# Designing a minibinder against ribosomal protein bS6

The target is the bacterial small ribosomal subunit protein bS6.

Target sequence: MTKGGKMLNKYESMVVITPTLSEENAKKENESIKDFIKKNGGEILNSDEWGKKRLAYQINKFKEGYYFINYFTLDSTKLTKLDRFYKLHEYVIRNNILTK

Starting binder: SPKLSDKELDRMADSMVRSEGGPYSEEERQVYKELFRGFNGVSLKELKKISDDGEKTLKLVEKILRSRGISPSALSEDSQQFALMLFIMVMQNQ

Structure prediction before any mutation:
């Protein structure tokens, strides 16, 4: 998909947000991620909220997290920016980005 | 239900290693690839049911890895669960 003459690729990204937030605030943090993607010329195609998933940990203090899946277009040259945004995000505890 | 190709398994395994932020490990990538290959042998419906239960998720991952000669300690429990969720995400978008 091409937008504005730039090469836009399709991506899928799973993001886990810290369970220390309320569900409402976790949703707001995912909206901030979507806003960052749009600010960088991307388009949100779909967004799924899988909700709070509990992990069975024997040692780790984190037992849950809010799972979001964002489907979007983005100029491939902006992926490093998105990756850094995730890495610096206070409340994103796990993520990935897959090219479609 | 269709199974994911070897290329898709490689892509997912690469993504898992890159998502962890440390030095890239080819050994770890192969562990993820073997795990995803194992998920490929389980129906999507069953994987979704398992994913709703963290203990069942960890037991499935352990079964798969041990059957391939890999200790489940090769991956953190968080990574084991994230891998299953990622696989389900990719399968759902086929």

Every structure and outcome here is a computed prediction, untested by experiment.

## The helix facing the target's strands

What happens if we swap the binder's phenylalanine 82 to tyrosine and methionine 89 to tryptophan? Both sit in helix 5, Phe82 against target Met14, Val16 and Arg94 through Asn96, and Met89 against target Glu12, Met14, Trp50 and Ile69.

The variant is predicted to bind worse. The new rings hydrogen-bond to target Asn96 and Tyr71 respectively, but binder Ser19 loses its bond to target Arg94, and binder Met85 leaves target Met14. The added bulk may disturb the fit. The starting binder remains the working design.

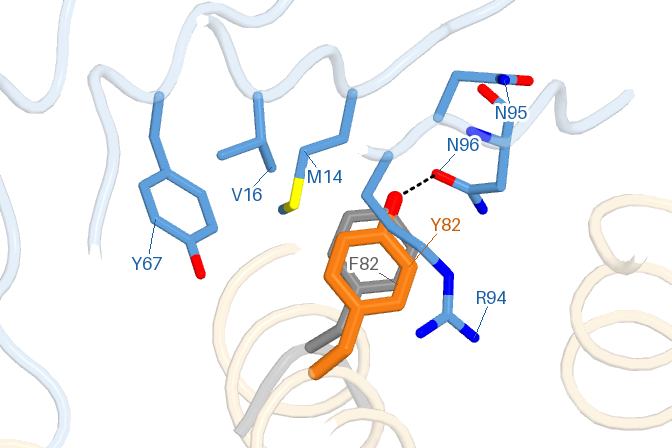
Phenylalanine 82 to tyrosine, with the old side chain in gray, the new one in orange, and target residues including Met14 and Asn96 in blue. These views use one predicted model apiece and draw its polar contacts as dashes; only those that persist from model to model count as bonds in the text.

How about glutamate 77 to lysine with leucine 86 to arginine? In the same helix, Glu77 grazes target Gln58, while Leu86 rests on target Asn96.

The predicted effect is strongly negative. Arg86 hydrogen-bonds to target Asn96 and reaches Leu98, but despite new contacts elsewhere, binder Ser19, Glu20 and Ser79 all lose their links to target Arg94. Extra positive charge may be unwelcome near that arginine.

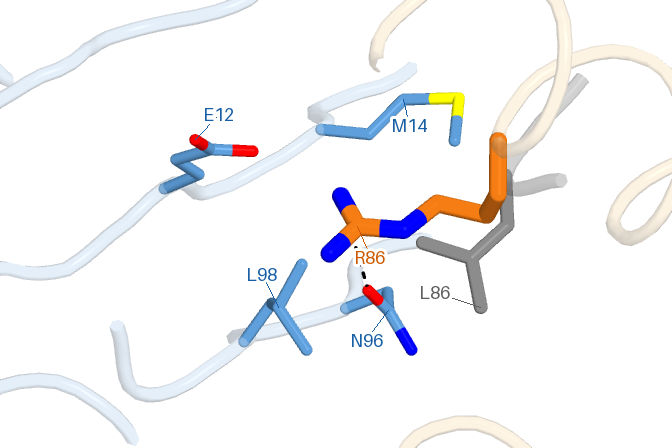
Leucine 86 to arginine, beside target Asn96 and Leu98.

What comes of serine 15 to tryptophan, glutamine 81 to isoleucine and methionine 85 to isoleucine? Ser15, in helix 1, hydrogen-bonds to target Asn96. In helix 5, Gln81 touches target Leu55, and Met85 nestles among target Met14, Trp50, Lys53 and Tyr67.

This design is predicted to bind far worse. It cannot be placed reliably on the target, so no contacts explain the result.

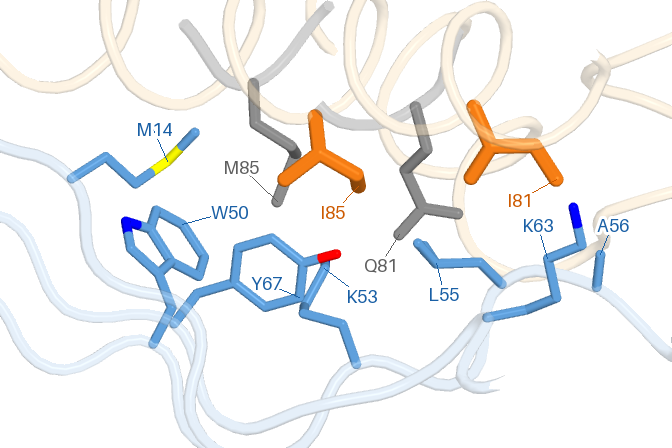
Methionine 85 and glutamine 81, each to isoleucine, with target Trp50, Leu55 and Tyr67.

Suppose we try serine 15 to tyrosine and methionine 89 to tryptophan? These replace the serine bonded to target Asn96 and the flexible chain beside target Met14 and Trp50.

The predicted effect is again strongly negative, with no dependable binding arrangement. Both rounds with a ring at binder position 15 fare badly, as do both with Trp89, hinting at limited room, though neither swap is tested alone.

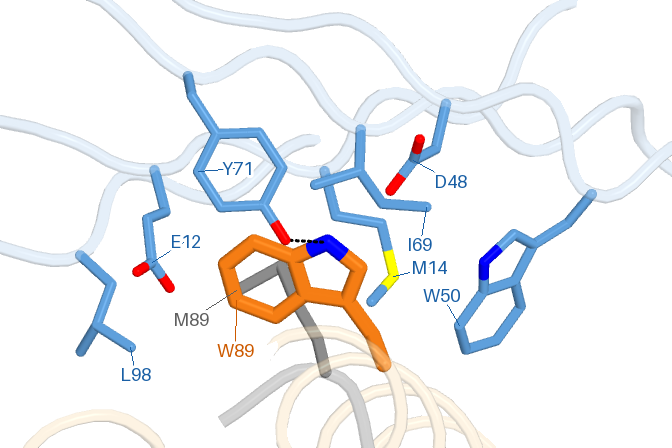
Methionine 89 to tryptophan, with target Met14, Trp50 and Ile69.

## Around the target's Trp50 and Ala56

Does anything change with glutamate 55 to valine and glutamate 77 to glutamine? The binder's Glu55, in helix 4, only brushes target Ala56, as Glu77 does target Gln58.

The variant is predicted to bind about as well, and is not kept. Val55 finds no lasting partner and Gln77 skims target Leu55, suggesting that neither glutamate contributes much.

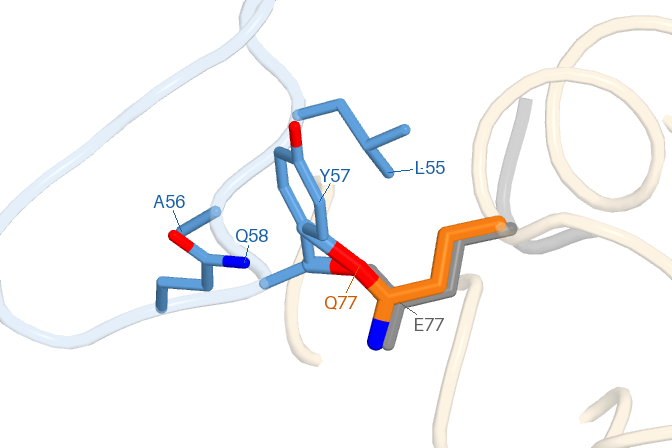
Glutamate 77 to glutamine, by the target loop from Leu55 to Gln58.

What about glycine 54 to valine, glutamine 81 to leucine and methionine 85 to isoleucine? The binder's Gly54, in helix 4, just reaches target Arg54 and Ala56. Gln81 lies on target Leu55, and Met85 in the patch around target Trp50.

Binding is predicted to be worse. All three new side chains meet target Tyr57, but Ile85 lacks methionine's contacts with target Trp50 and Lys53. A shorter, branched chain probably spans this patch less well.

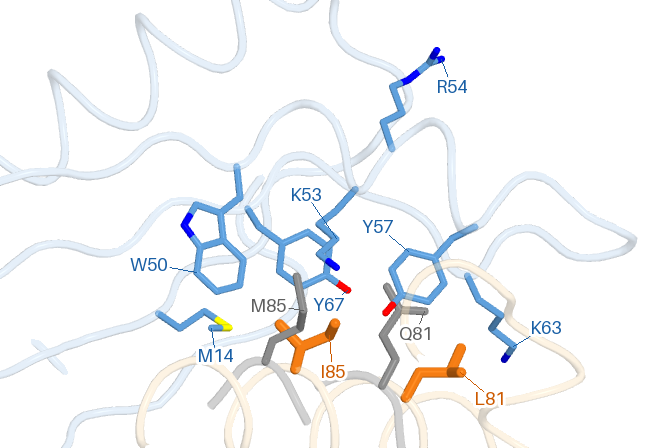
Methionine 85 to isoleucine and glutamine 81 to leucine, with target Trp50, Tyr57 and Tyr67.

How does helix 5 take glutamine 81 to glutamate, isoleucine 88 to leucine and methionine 89 to tyrosine? Gln81 contacts target Leu55, while Ile88 and Met89 both lean on target Trp50.

The predicted effect is negative. Glu81 and Tyr89 keep their predecessors' partners, but Leu88 hardly reaches target Trp50. Looser packing may contribute, though the contacts explain little else.

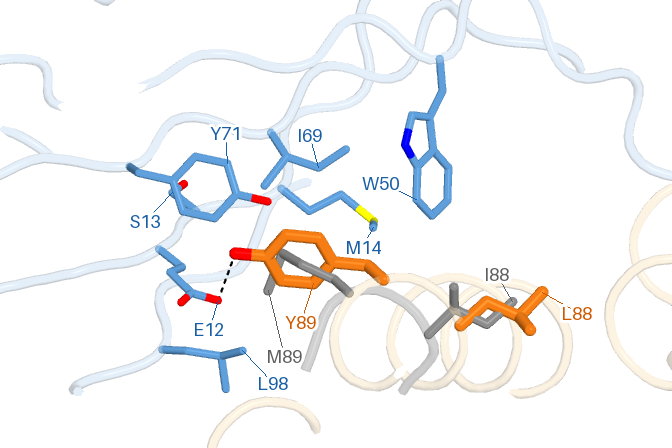
Methionine 89 to tyrosine and isoleucine 88 to leucine, near target Met14, Trp50 and Ile69.

## Helix 1 and the target's Arg94

What follows from serine 19 to tyrosine and leucine 86 to asparagine? Ser19, in helix 1, hydrogen-bonds to target Arg94, and Leu86 sits against target Asn96.

This pair is predicted to bind better and enters the working design. Tyr19 lies against target Asp83 and Ile97, its backbone hydrogen-bonding to target Lys87. Asn86 bonds to target Asn96, and binder Gln81 gains bonds to the target backbone at Arg54 and Ala56. The ring probably covers surface that serine cannot reach, while the amide may suit its polar neighbor.

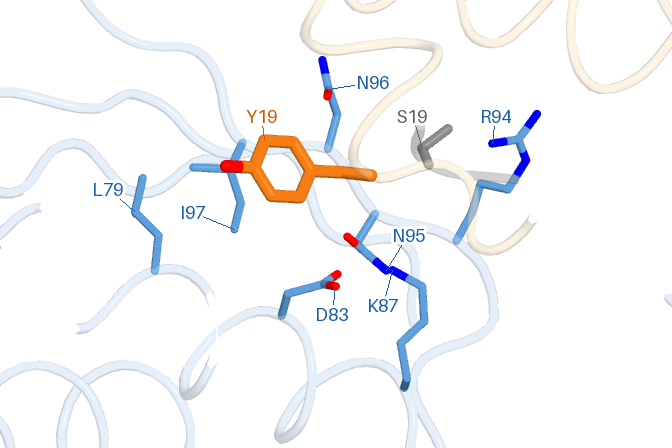
Serine 19 to tyrosine, with target Asp83, Lys87 and Ile97.

Where do serine 15 to methionine, glutamate 20 to arginine and phenylalanine 82 to aspartate lead? Ser15 now bonds to the backbone of target Ile97 and touches Leu98. The binder's loop residue Glu20 forms a salt bridge with target Arg94, and Phe82 covers target Met14 and Arg94 through Asn96.

The design is predicted to bind worse. Met15 loses the backbone bond, Arg20 has no stable partner, and Asp82 pairs with target Arg94 but gives up the ring's packing. A relocated salt bridge seems insufficient to offset those losses.

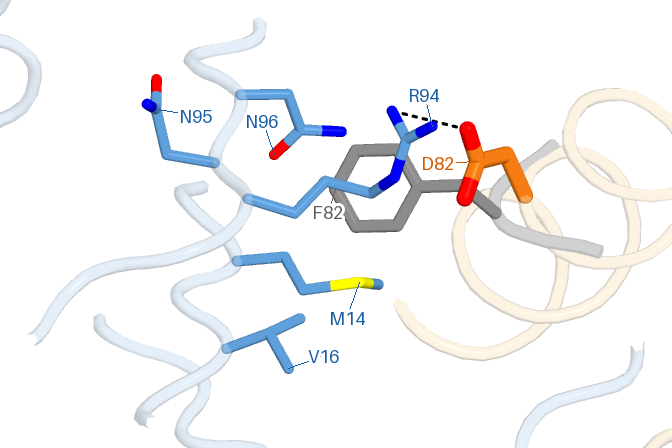
Phenylalanine 82 to aspartate, facing target Met14, Val16 and Arg94.

And glutamate 20 to aspartate, glycine 54 to tryptophan and glutamate 77 to lysine? Glu20 pairs with target Arg94, binder Gly54 currently has no consistent contact, and Glu77 brushes target Ala56.

The predicted effect is positive, and all three swaps carry forward. Asp20 preserves the salt bridge, Trp54 settles on target Leu55 and Ala56, and Lys77 stays at the fringe. The large ring's new packing is a plausible cause, but no variant isolates it.

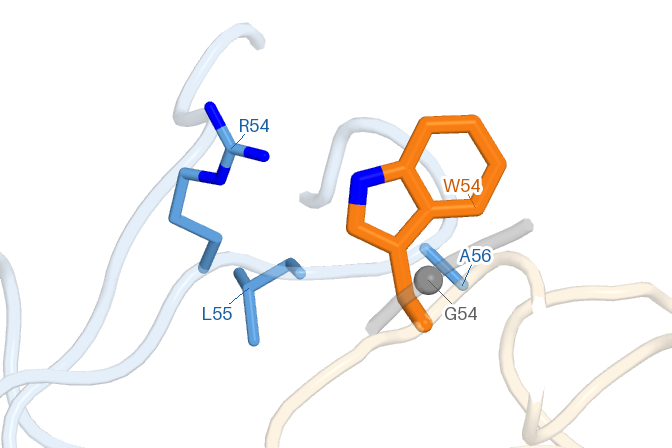
Glycine 54 to tryptophan, next to target Arg54, Leu55 and Ala56.

What if we combine methionine 16 to valine, phenylalanine 82 to arginine and asparagine 93 to tryptophan? Met16 lightly touches target Asn96 and Leu98, Phe82 lies across target Met14 and Arg94, and Asn93 meets target Glu12 and Tyr71.

The combination is predicted to bind much worse, and its placement is too uncertain to read contacts from. One suspect is Arg82, which brings positive charge to a partly hydrophobic site beside a target arginine.

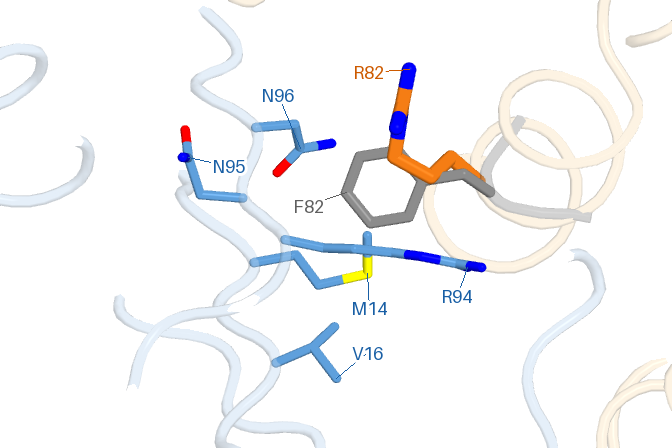
Phenylalanine 82 to arginine, with target Met14, Val16 and Arg94.

How do tyrosine 19 to valine, aspartate 78 to tryptophan and methionine 85 to phenylalanine fare? Tyr19 covers target Asp83 and Ile97. Asp78, in helix 5, touches target Ile59 and forms a salt bridge with Arg94, while Met85 occupies the patch around target Trp50.

The predicted effect is large and negative, and the binder shifts position. Val19 moves to target Arg94 and Asn96, Trp78 meets target Leu55, Tyr67 and Arg94 without a salt bridge, and Phe85 keeps methionine's partners. Losing both the charge pair and tyrosine's reach may explain the drop.

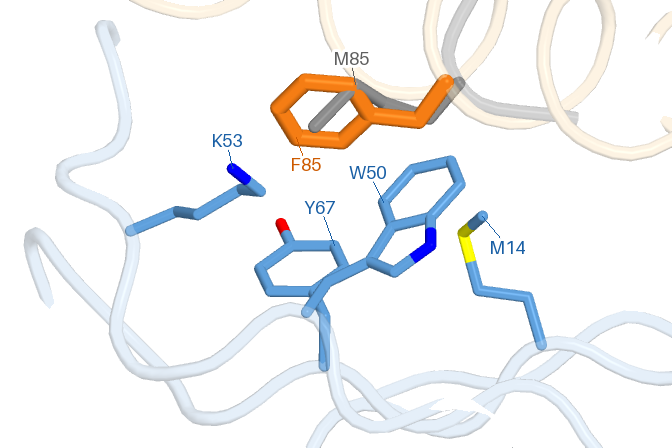
Methionine 85 to phenylalanine, among target Met14, Trp50, Lys53 and Tyr67.

What does tyrosine 19 to serine do on its own? It restores the starting residue where tyrosine contacts target Asp83, Lys87 and Ile97.

The reversal is predicted to bind worse. Ser19 rests on target Arg94 instead, and binder Asp20 loses its salt bridge there. This single swap shows that tyrosine matters to the prediction, perhaps both for its own packing and for positioning the adjacent loop.

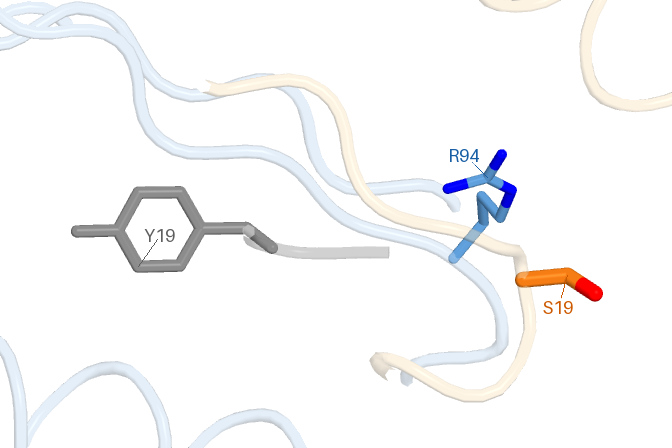
Tyrosine 19 to serine near target Arg94, with the old binder overlaid on the new pose.

What about tyrosine 19 to asparagine, asparagine 86 to leucine and glutamine 92 to lysine? Tyr19 lies on target Asp83 and Ile97, Asn86 now touches target Leu98, and Gln92 grazes target Trp50.

Here the predicted effect is strongly negative. Asn19 only skims target Arg94 through Asn96, Leu86 contacts target Asn96 and Leu98, and Lys92 remains peripheral. Binder Arg11 gains contacts, apparently too little compensation. The missing ring probably accounts for part of the loss.

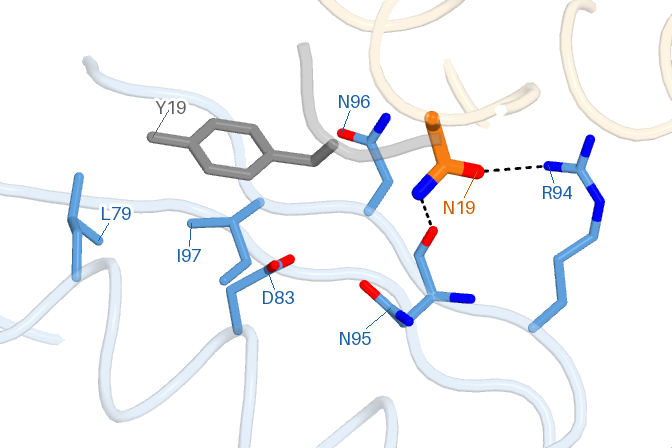
Tyrosine 19 to asparagine, with target Asp83, Arg94 and Ile97.

## The start of helix 5 and the flanking helices

How does the binder respond to lysine 77 to proline? Lys77 makes only glancing contact with target Ala56 and Tyr57.

It is predicted to bind better, so proline joins the working design. Pro77 itself scarcely touches target Ala56. Binder Phe82 regains target Val16, while some contacts disappear, including the salt bridge from binder Asp52 to target Lys53. The contacts offer no clear explanation, but proline often suits a helix's first turn and may steady this one.

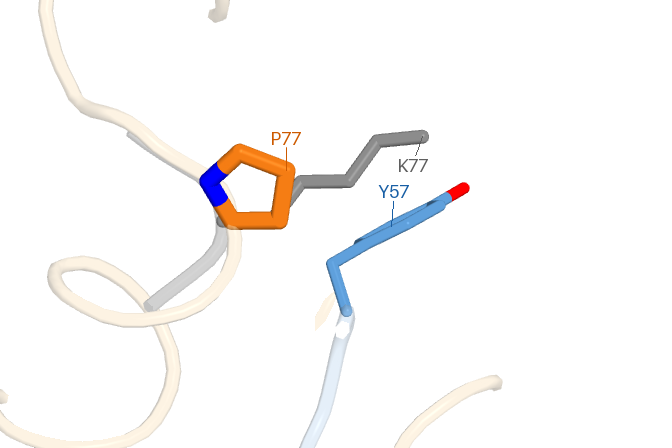
Lysine 77 to proline, near target Tyr57.

What happens with tyrosine 19 to glutamine and arginine 66 to lysine? Tyr19 still sits against target Asp83 and Ile97, while binder Arg66, in helix 4, has no regular target partner.

The predicted effect is negative. Gln19 hydrogen-bonds to target Arg94 and the Asn95 backbone, and Lys66 stays unengaged. As with valine, serine and asparagine, position 19 ends up by target Arg94, which seems a poorer arrangement than tyrosine's even with new hydrogen bonds.

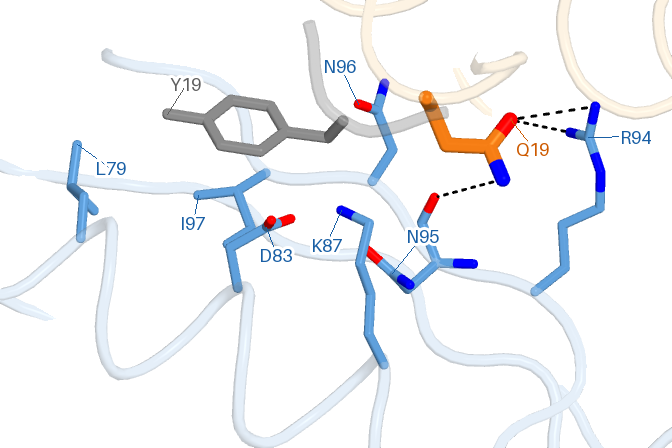
Tyrosine 19 to glutamine, with target Asp83, Arg94, Asn95 and Ile97.

What results from methionine 12 to phenylalanine, aspartate 78 to proline and phenylalanine 82 to glutamate? The binder's Met12, in helix 1, brushes target Leu98. Asp78 pairs with target Arg94, and Phe82 spans target Met14, Val16 and Arg94 through Asn96.

This variant is predicted to bind far worse and has no trustworthy placement. Removing a salt-bridging acid while replacing a packed ring with a charge is a likely cause, though the swaps cannot be separated.

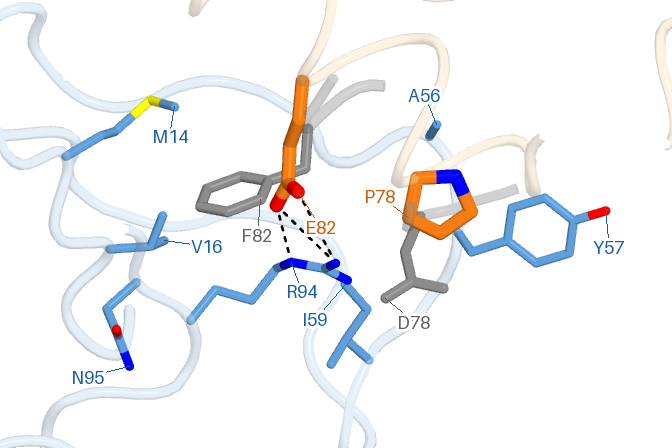
Phenylalanine 82 to glutamate and aspartate 78 to proline, with target Met14, Ile59 and Arg94.

## The whole interface

The best design of the series carries Tyr19, Asp20, Trp54, Pro77 and Asn86. It is predicted to bind far better than the start, with a confidently modelled interface.

Final binder: SPKLSDKELDRMADSMVRYDGGPYSEEERQVYKELFRGFNGVSLKELKKISDDWEKTLKLVEKILRSRGISPSALSPDSQQFALMNFIMVMQNQ

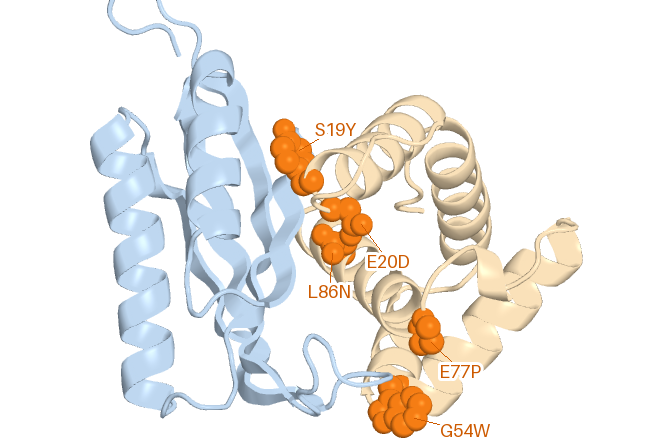
The final complex, with the target in pale blue, the binder in pale orange and side chains that differ from the start as orange spheres.

The predictions favor a hydrophobic face on binder helix 5: phenylalanine at 82 over target Met14 and Val16, with flexible methionines at 85 and 89 and isoleucine at 88 around target Trp50. Polar partners border that face. The binder's Asp20, Asp78 and Ser79 engage target Arg94, its Asn86 bonds to target Asn96, and its Ser15 and Gln81 bond to the target backbone.

At the edges, they favor tyrosine at binder position 19, reaching target Asp83 and Ile97, and proline at binder position 77, each supported by a single swap. The binder's Trp54 covers the target from Arg54 to Tyr57, though its benefit appears only alongside other swaps.

They disfavor smaller residues at binder position 19. On evidence from combined swaps, they also argue against charge at 82, large side chains at 15, rings at 89, branched or aromatic replacements at 85, and removing the acids that pair with target Arg94.